# Design review: a nanobody against a Lachnospiraceae RNase A-like protein

Target, an RNase A-like domain-containing protein from Lachnospiraceae (possibly a single domain of it): MNFKEKKVIADRISVWYDEYVDRYFSDISRFGHLKNRHIDVDDKMLMRRITNEGLYFSSTFSGLSETMIVELCLCGLHEFKDEVTLYMADRDDHEDYKLFINTDRVIGKSYYKNPQLHNWDNGAVECMDFIIAIKHRLEDNGFYIATVYPVCGDFDNW

Starting nanobody (VHH): QVQLQESGGGLVQAGGSLRLSCAVSGSTLSIVPIGWYRQAPGKQREFVASIFRTGSTEYRDSVKGRFTISRDNAKNTVYLQMNSLKPEDTAVYYCNALAIKKTGRGKLYNYWGQGTQVTVSS

The two are predicted to dock like this:
Amino acid sequence: MNFKEKKVIADRISVWYDEYVDRYFSDISRFGHLKNRHIDVDDKMLMRRITNEGLYFSSTFSGLSETMIVELCLCGLHEFKDEVTLYMADRDDHEDYKLFINTDRVIGKSYYKNPQLHNWDNGAVECMDFIIAIKHRLEDNGFYIATVYPVCGDFDNW
Amino acid sequence: QVQLQESGGGLVQAGGSLRLSCAVSGSTLSIVPIGWYRQAPGKQREFVASIFRTGSTEYRDSVKGRFTISRDNAKNTVYLQMNSLKPEDTAVYYCNALAIKKTGRGKLYNYWGQGTQVTVSS
Repeated sequence: MNFKEKKVIADRISVWYDEYVDRYFSDISRFGHLKNRHIDVDDKMLMRRITNEGLYFSSTFSGLSETMIVELCLCGLHEFKDEVTLYMADRDDHEDYKLFINTDRVIGKSYYKNPQLHNWDNGAVECMDFIIAIKHRLEDNGFYIATVYPVCGDFDNW
Repeated sequence: QVQLQESGGGLVQAGGSLRLSCAVSGSTLSIVPIGWYRQAPGKQREFVASIFRTGSTEYRDSVKGRFTISRDNAKNTVYLQMNSLKPEDTAVYYCNALAIKKTGRGKLYNYWGQGTQVTVSS
């Protein structure tokens, strides 16, 4: 599908996108692993996930309410409407689409496997950014949120 | 650029009511959440209430049941109805808005009004 064909489909999606996003993602249960893996998770659990699941890093929001985190995600989805609607139009793209949001304030923390960037004896690294990872829904032209998590700058963009 | 204008502050007796208004200009599509904070002399600024794009609301525990936040999208204005006011509610009340704008990556911006004085006398 060429860009012009994707743009026609994306423009059609744009007609209903804002109302769809507000209705569909009004509840934290629509945010994939966010609530169970990335909100107010203690440090031992973050480290345990890296070890037991072989993760490169494990992060959690802290100091924000669930409602605030959901709202920040909605703000991001609305601001990136053009990019997300193009992603939704390209059904052949099987990759996750990731939105990156910089907040300029501490919103969470992370442990990282890479010892040059992190020393677990010194505690978690503070995070001021977060990612919204979205995927195509199999059933329709919609999308779902696979997960939302804090990150520490560009380190996780490798 | 987002601009916030508070109004509705003043002097009221304990047990009285006030309604604060926050008029928002400069953008409406990226402003969520909108809320109220307050600061008494010699104290840190503290959260009072927020209203979110979804219509959900949050309140500081000490104001639950007495304060109600609401939004009129047609007027692009947020209200704080303050009932059963106590001397402890005396403070400068600030309107706050959070917005995400993209210049590549998204960036969160934090906007504040100038504040409006609320004084509750015993």

The site on the target combines a helical face, including D18, D22 and residues from T67 to E83, with a strand at F100 to N102 and the loop residues S26, S65, T103 and R105. The nanobody's CDR1 and CDR2 lie mainly against the helices, while CDR3 reaches both helix and strand. Numbering is sequential along each chain and follows no antibody scheme.

All structures here are modeled, and every effect on binding is a prediction drawn from them. Each step is compared with the parent sequence, the best design up to that point.

## Step 1: I to V at position 100

Replacing I with V at position 100 in CDR3 is expected to make little difference. The shorter branched side chain still rests against the target's C75, G76, E79 and I101, so the extra carbon appears dispensable. The parent sequence keeps I100.

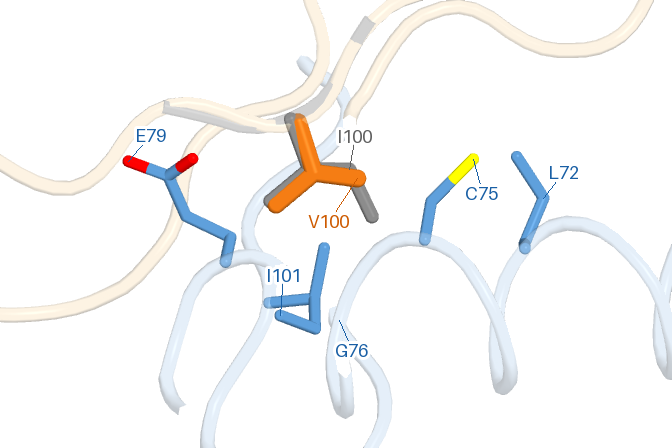
I to V at position 100, with the old side chain in gray, the new one in orange and target residues L72, C75, G76, E79 and I101 in blue. The close-ups each come from a single predicted structure, whose polar contacts are dashed; only those that persist from model to model count as bonds in the text.

## Step 2: T to S at position 54

The calculation is indifferent to T to S at position 54 in CDR2. Threonine touches the target's S26, whereas serine makes no lasting contact, suggesting that this touch contributes little. The replacement is not kept.

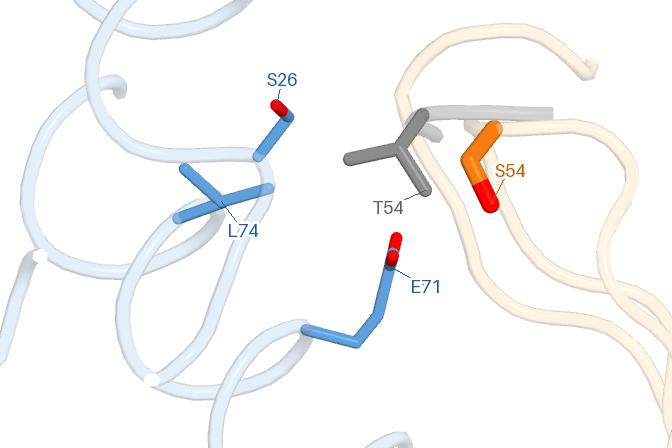
T to S at position 54, shown with target S26, E71 and L74.

## Step 3: T to L at position 54

T to L at position 54 is expected to enhance affinity. Leucine keeps the contact with target S26 and extends to D22, E71 and L74, probably covering nonpolar surface that threonine cannot reach. Elsewhere, the nanobody's V32 gains target L72, while its R53 and I100 give up some contacts. L54 enters the parent sequence.

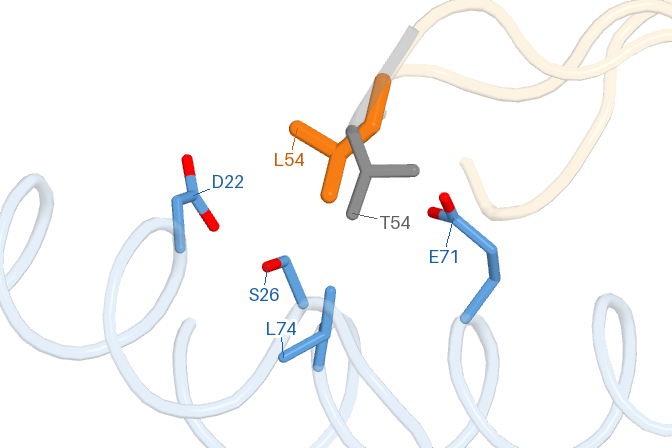
T to L at position 54, shown with target D22, S26, E71 and L74.

## Step 4: G to D at position 106

With G to D at position 106 in CDR3, the nanobody is far less likely to bind, by the model. The glycine backbone hydrogen-bonds to the backbone of target F100 and N102, but the aspartate variant yields no reliable complex. A side chain may crowd this close pairing or restrict the bend it needs. G106 stays.

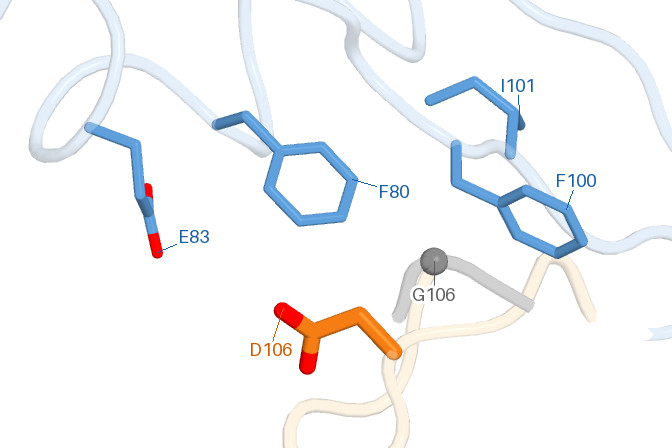
G to D at position 106, shown with target F80, E83, F100 and I101.

## Step 5: L to G at position 108

The calculation strongly disfavors L to G at position 108 in CDR3. Leucine lies against target L72 and T103, and its backbone pairs with that of N102. With glycine, the model cannot place the nanobody with confidence, perhaps because the loop loses both nonpolar support and stiffness. L108 remains.

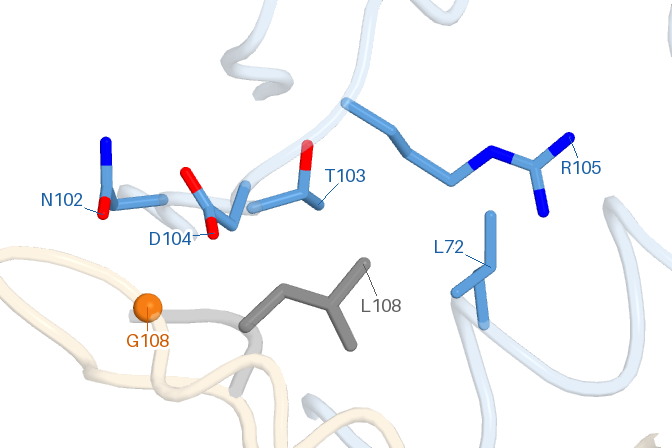
L to G at position 108, shown with target L72, N102, T103, D104 and R105.

## Step 6: G to H at position 106

G to H at position 106 is expected to hurt severely and is dropped. The backbone pairing with target F100 and N102 gives way to an uncertain placement. Histidine differs from aspartate in shape and charge, so their shared result suggests that losing glycine is the problem.

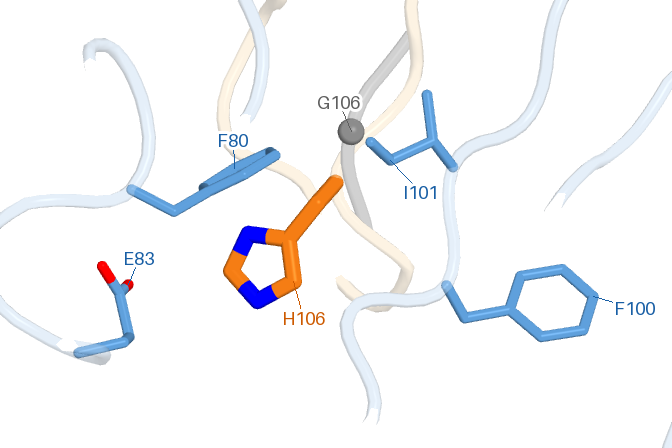
G to H at position 106, shown with target F80, E83, F100 and I101.

## Step 7: F to S at position 52 and L to I at position 98

Together, F to S at position 52 in CDR2 and L to I at position 98 in CDR3 are expected to reduce affinity. Phenylalanine covers target T67, M68 and E71, while serine reaches only E71. Isoleucine preserves leucine's contact with M68. The nanobody's V32 also loses target E71, L72 and C75, although its P33 and I100 make gains. Losing the ring is a plausible cause, but the replacements are not separated here. Neither is kept.

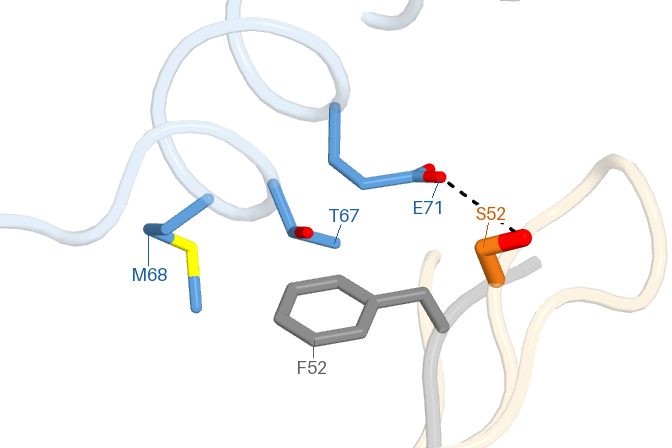
F to S at position 52, shown with target T67, M68 and E71.

## Step 8: L to N at position 54 and G to R at position 106

Combining L to N at position 54 with G to R at position 106 is heavily disfavored by the calculation. No dependable complex emerges to compare with leucine's packing or glycine's backbone pairing. Earlier steps suggest that losing G106 could be enough, leaving the effect of N54 unknown. Both are discarded.

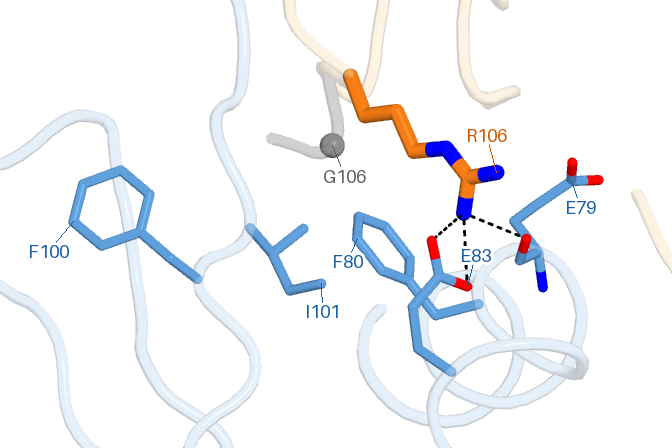
G to R at position 106, shown with target E79, F80, E83, F100 and I101.

## Step 9: G to N at position 106

G to N at position 106 makes binding much less likely, by the model. Again, an unresolved placement succeeds the pairing with target F100 and N102. Asparagine can often adopt glycine-like backbone angles, so limited room may matter as well as flexibility. The parent sequence is unchanged.

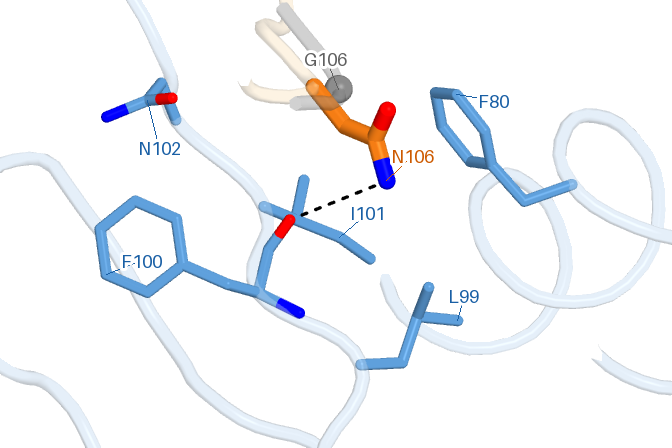
G to N at position 106, shown with target F80, L99, F100, I101 and N102.

## Step 10: F to L at position 52

On its own, F to L at position 52 is expected to hurt. Leucine retains target T67 and E71 but misses M68, as serine did. The nanobody's V32 loses target L72 and its L54 loses E71, though its R53 recovers contacts. The broad aromatic ring seems to suit this surface better than a smaller hydrophobic group, and F52 stays.

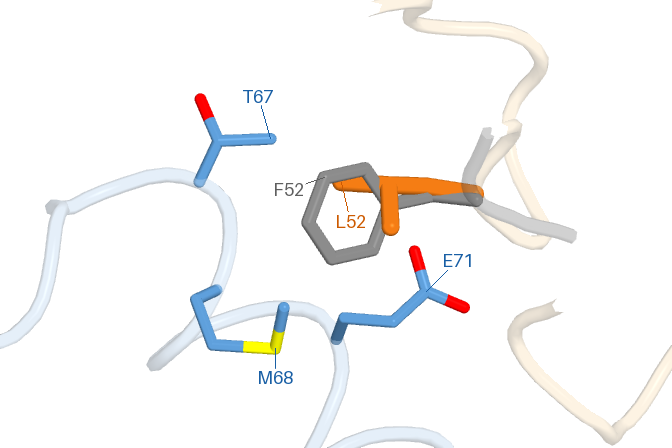
F to L at position 52, shown with target T67, M68 and E71.

## Step 11: R to Y at position 105 and N to D at position 110

The calculation favors R to Y at position 105 together with N to D at position 110, both in CDR3. The nanobody's arginine lies against target F100, and tyrosine extends that contact to N102. At position 110, asparagine only grazes the target's own R105, whereas aspartate forms a salt bridge with it. In CDR2, R53 and L54 also gain backbone hydrogen bonds to target E71. Ring packing and charge pairing could each contribute, but their shares are unknown. Both replacements join the parent sequence.

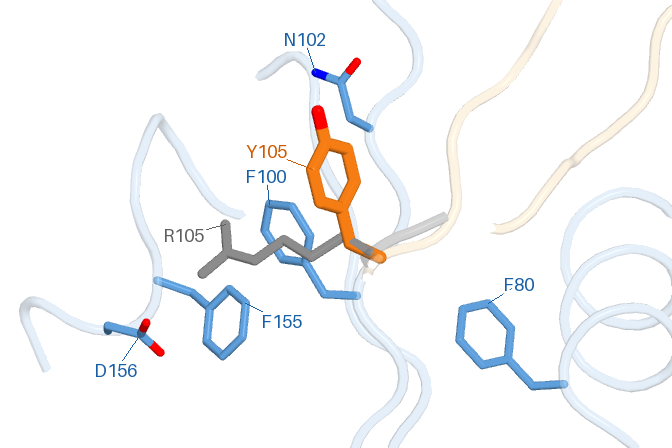
R to Y at position 105, shown with target F80, F100, N102, F155 and D156.

## Step 12: G to Y at position 106 and K to Q at position 107

A large drop in affinity is predicted for G to Y at position 106 with K to Q at position 107. Tyrosine meets target G76, E79, F80 and I101 and hydrogen-bonds to the L72 backbone, but the pairing with F100 and N102 disappears. Glutamine gives up lysine's salt bridge to target D104. Either loss may matter, and the new contacts apparently fail to compensate. Neither replacement is retained.

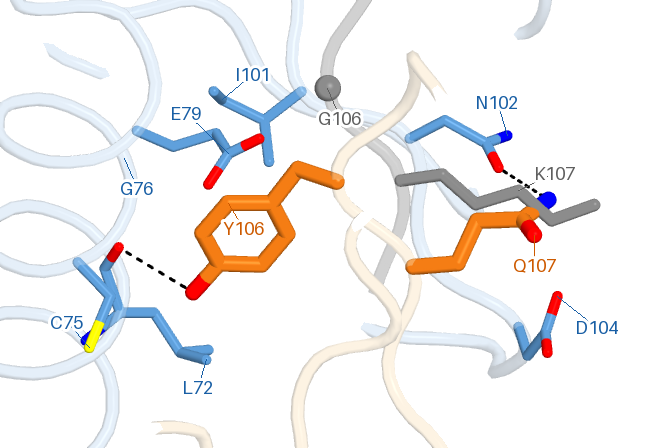
G to Y at position 106 and K to Q at position 107, shown with target L72, C75, G76, E79, I101, N102 and D104.

## Step 13: L to V at position 108

L to V at position 108 leaves the nanobody about as likely to bind, by the model. Valine preserves the backbone bond to target N102 and the contact with T103. It loses target L72, which the nanobody's I100 picks up. Unlike glycine, a small branched side chain seems sufficient. The parent sequence keeps L108.

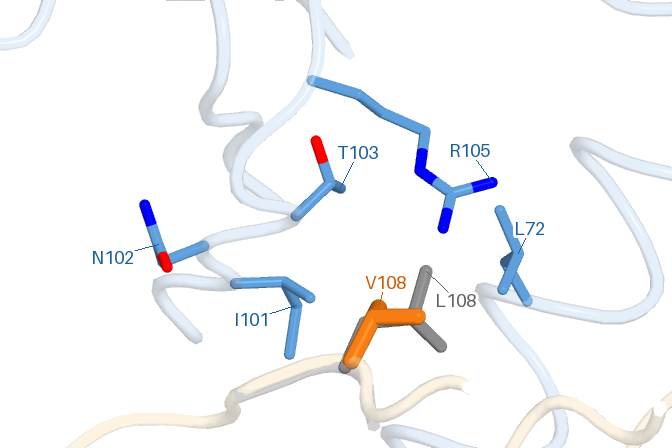
L to V at position 108, shown with target L72, I101, N102, T103 and R105.

## Step 14: I to G at position 31 and G to A at position 106

I to G at position 31 in CDR1, paired with G to A at position 106, is expected to hurt greatly. Position 31 only brushes target C75, before and after. Alanine touches target F80 and I101 and keeps the backbone bond to N102, but loses the one to F100. The nanobody's V32 also loses its helix contacts. Even a methyl group may disturb the strand pairing, although G31 could share the blame. Both are set aside.

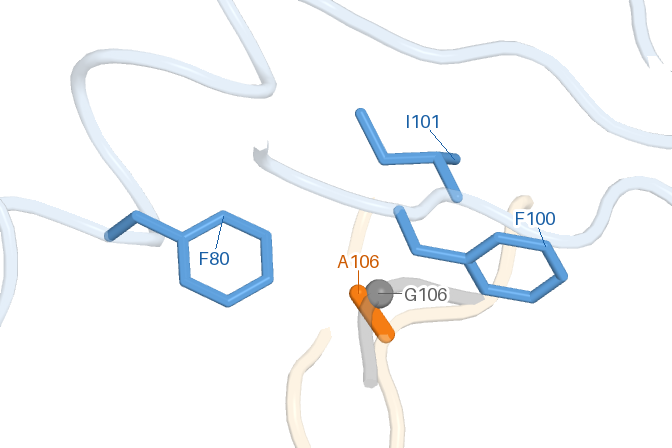
G to A at position 106, shown with target F80, F100 and I101.

## Step 15: E to S at position 58

The calculation disfavors E to S at position 58 in CDR2. Glutamate hydrogen-bonds to target S65, while serine, probably too short to bridge the gap, holds no consistent contact. E58 is retained.

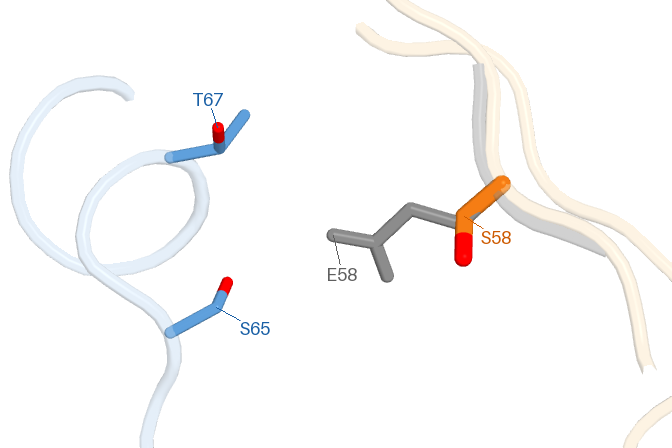
E to S at position 58, shown with target S65 and T67.

## Step 16: S to R at position 56

S to R at position 56 in CDR2 is expected to be roughly neutral. Serine scarcely meets target T67. Arginine lies against it, forms a salt bridge with E71 and hydrogen-bonds to the S26 backbone. The cost of ordering and desolvating a long charged side chain may offset these gains. S56 stays.

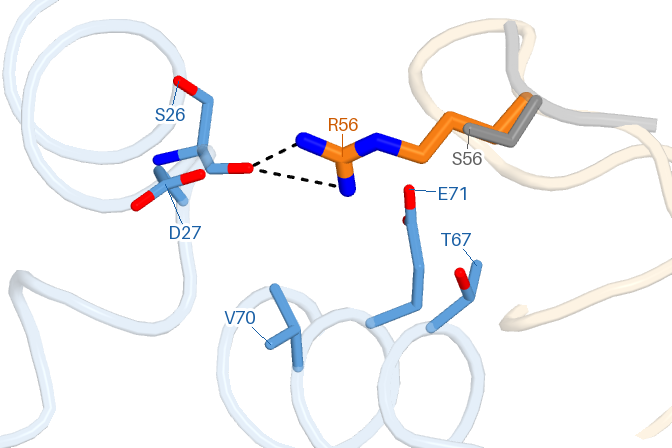
S to R at position 56, shown with target S26, D27, T67, V70 and E71.

## Step 17: P to K at position 33

With P to K at position 33 in CDR1, the nanobody is more likely to bind, by the model. Proline rests on target M68, yet lysine has no persistent partner, so its own contacts do not explain the result. Removing proline may let CDR1 settle differently: the nanobody's L29 now meets target D18 and H78, and its S30 meets E79. The gain comes despite R53 losing some contacts and E58 losing its bond to target S65. K33 is carried forward.

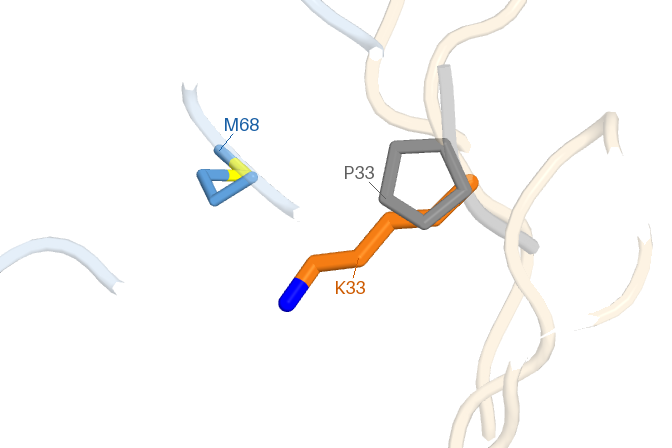
P to K at position 33, shown with target M68.

## The resulting design

The best design carries P to K at position 33, T to L at position 54, R to Y at position 105 and N to D at position 110. By the model, it is far more likely to bind than the starting nanobody, and its interface is predicted with confidence.

Final sequence: QVQLQESGGGLVQAGGSLRLSCAVSGSTLSIVKIGWYRQAPGKQREFVASIFRLGSTEYRDSVKGRFTISRDNAKNTVYLQMNSLKPEDTAVYYCNALAIKKTGYGKLYDYWGQGTQVTVSS

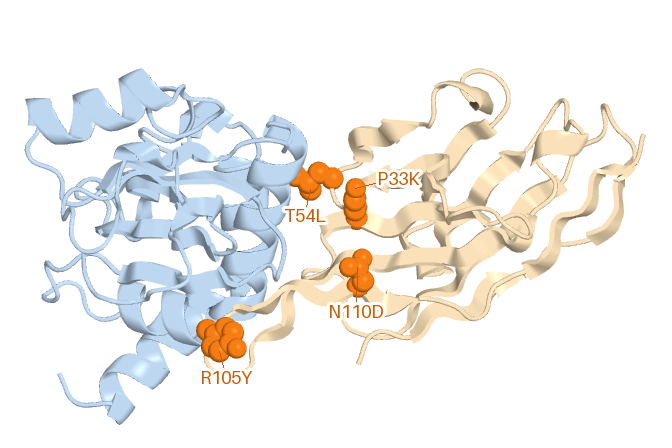
The whole final complex, with the target in pale blue, the nanobody in pale orange and the side chains that differ from the start as orange spheres.

## What this target wants from a binder

Above all, the predictions favor a CDR3 whose backbone pairs with the target strand at F100 and N102. That calls for glycine at nanobody position 106 and a nonpolar side chain, leucine or valine, at 108. Nearby, Y105 and D110 are favored as a pair, placing a ring on target F100 and a negative charge beside target R105.

On the helices, the predictions favor an aromatic ring at nanobody position 52 over target M68, and leucine at 54 reaching target L74. Isoleucine or valine serves at position 100. In CDR1, lysine is preferred to proline at 33, probably indirectly. Glutamate is preferred to serine at 58, although its hydrogen bond is absent from the final model. The nanobody's R53 and K102 form salt bridges with target D22 and E83, and its V32 packs on the helix, but these positions remain untested.

The calculations argue against replacing G106, putting glycine at 108 or shrinking F52. They also caution against judging a design by added contacts alone, since arginine at 56 makes new ones with no predicted benefit.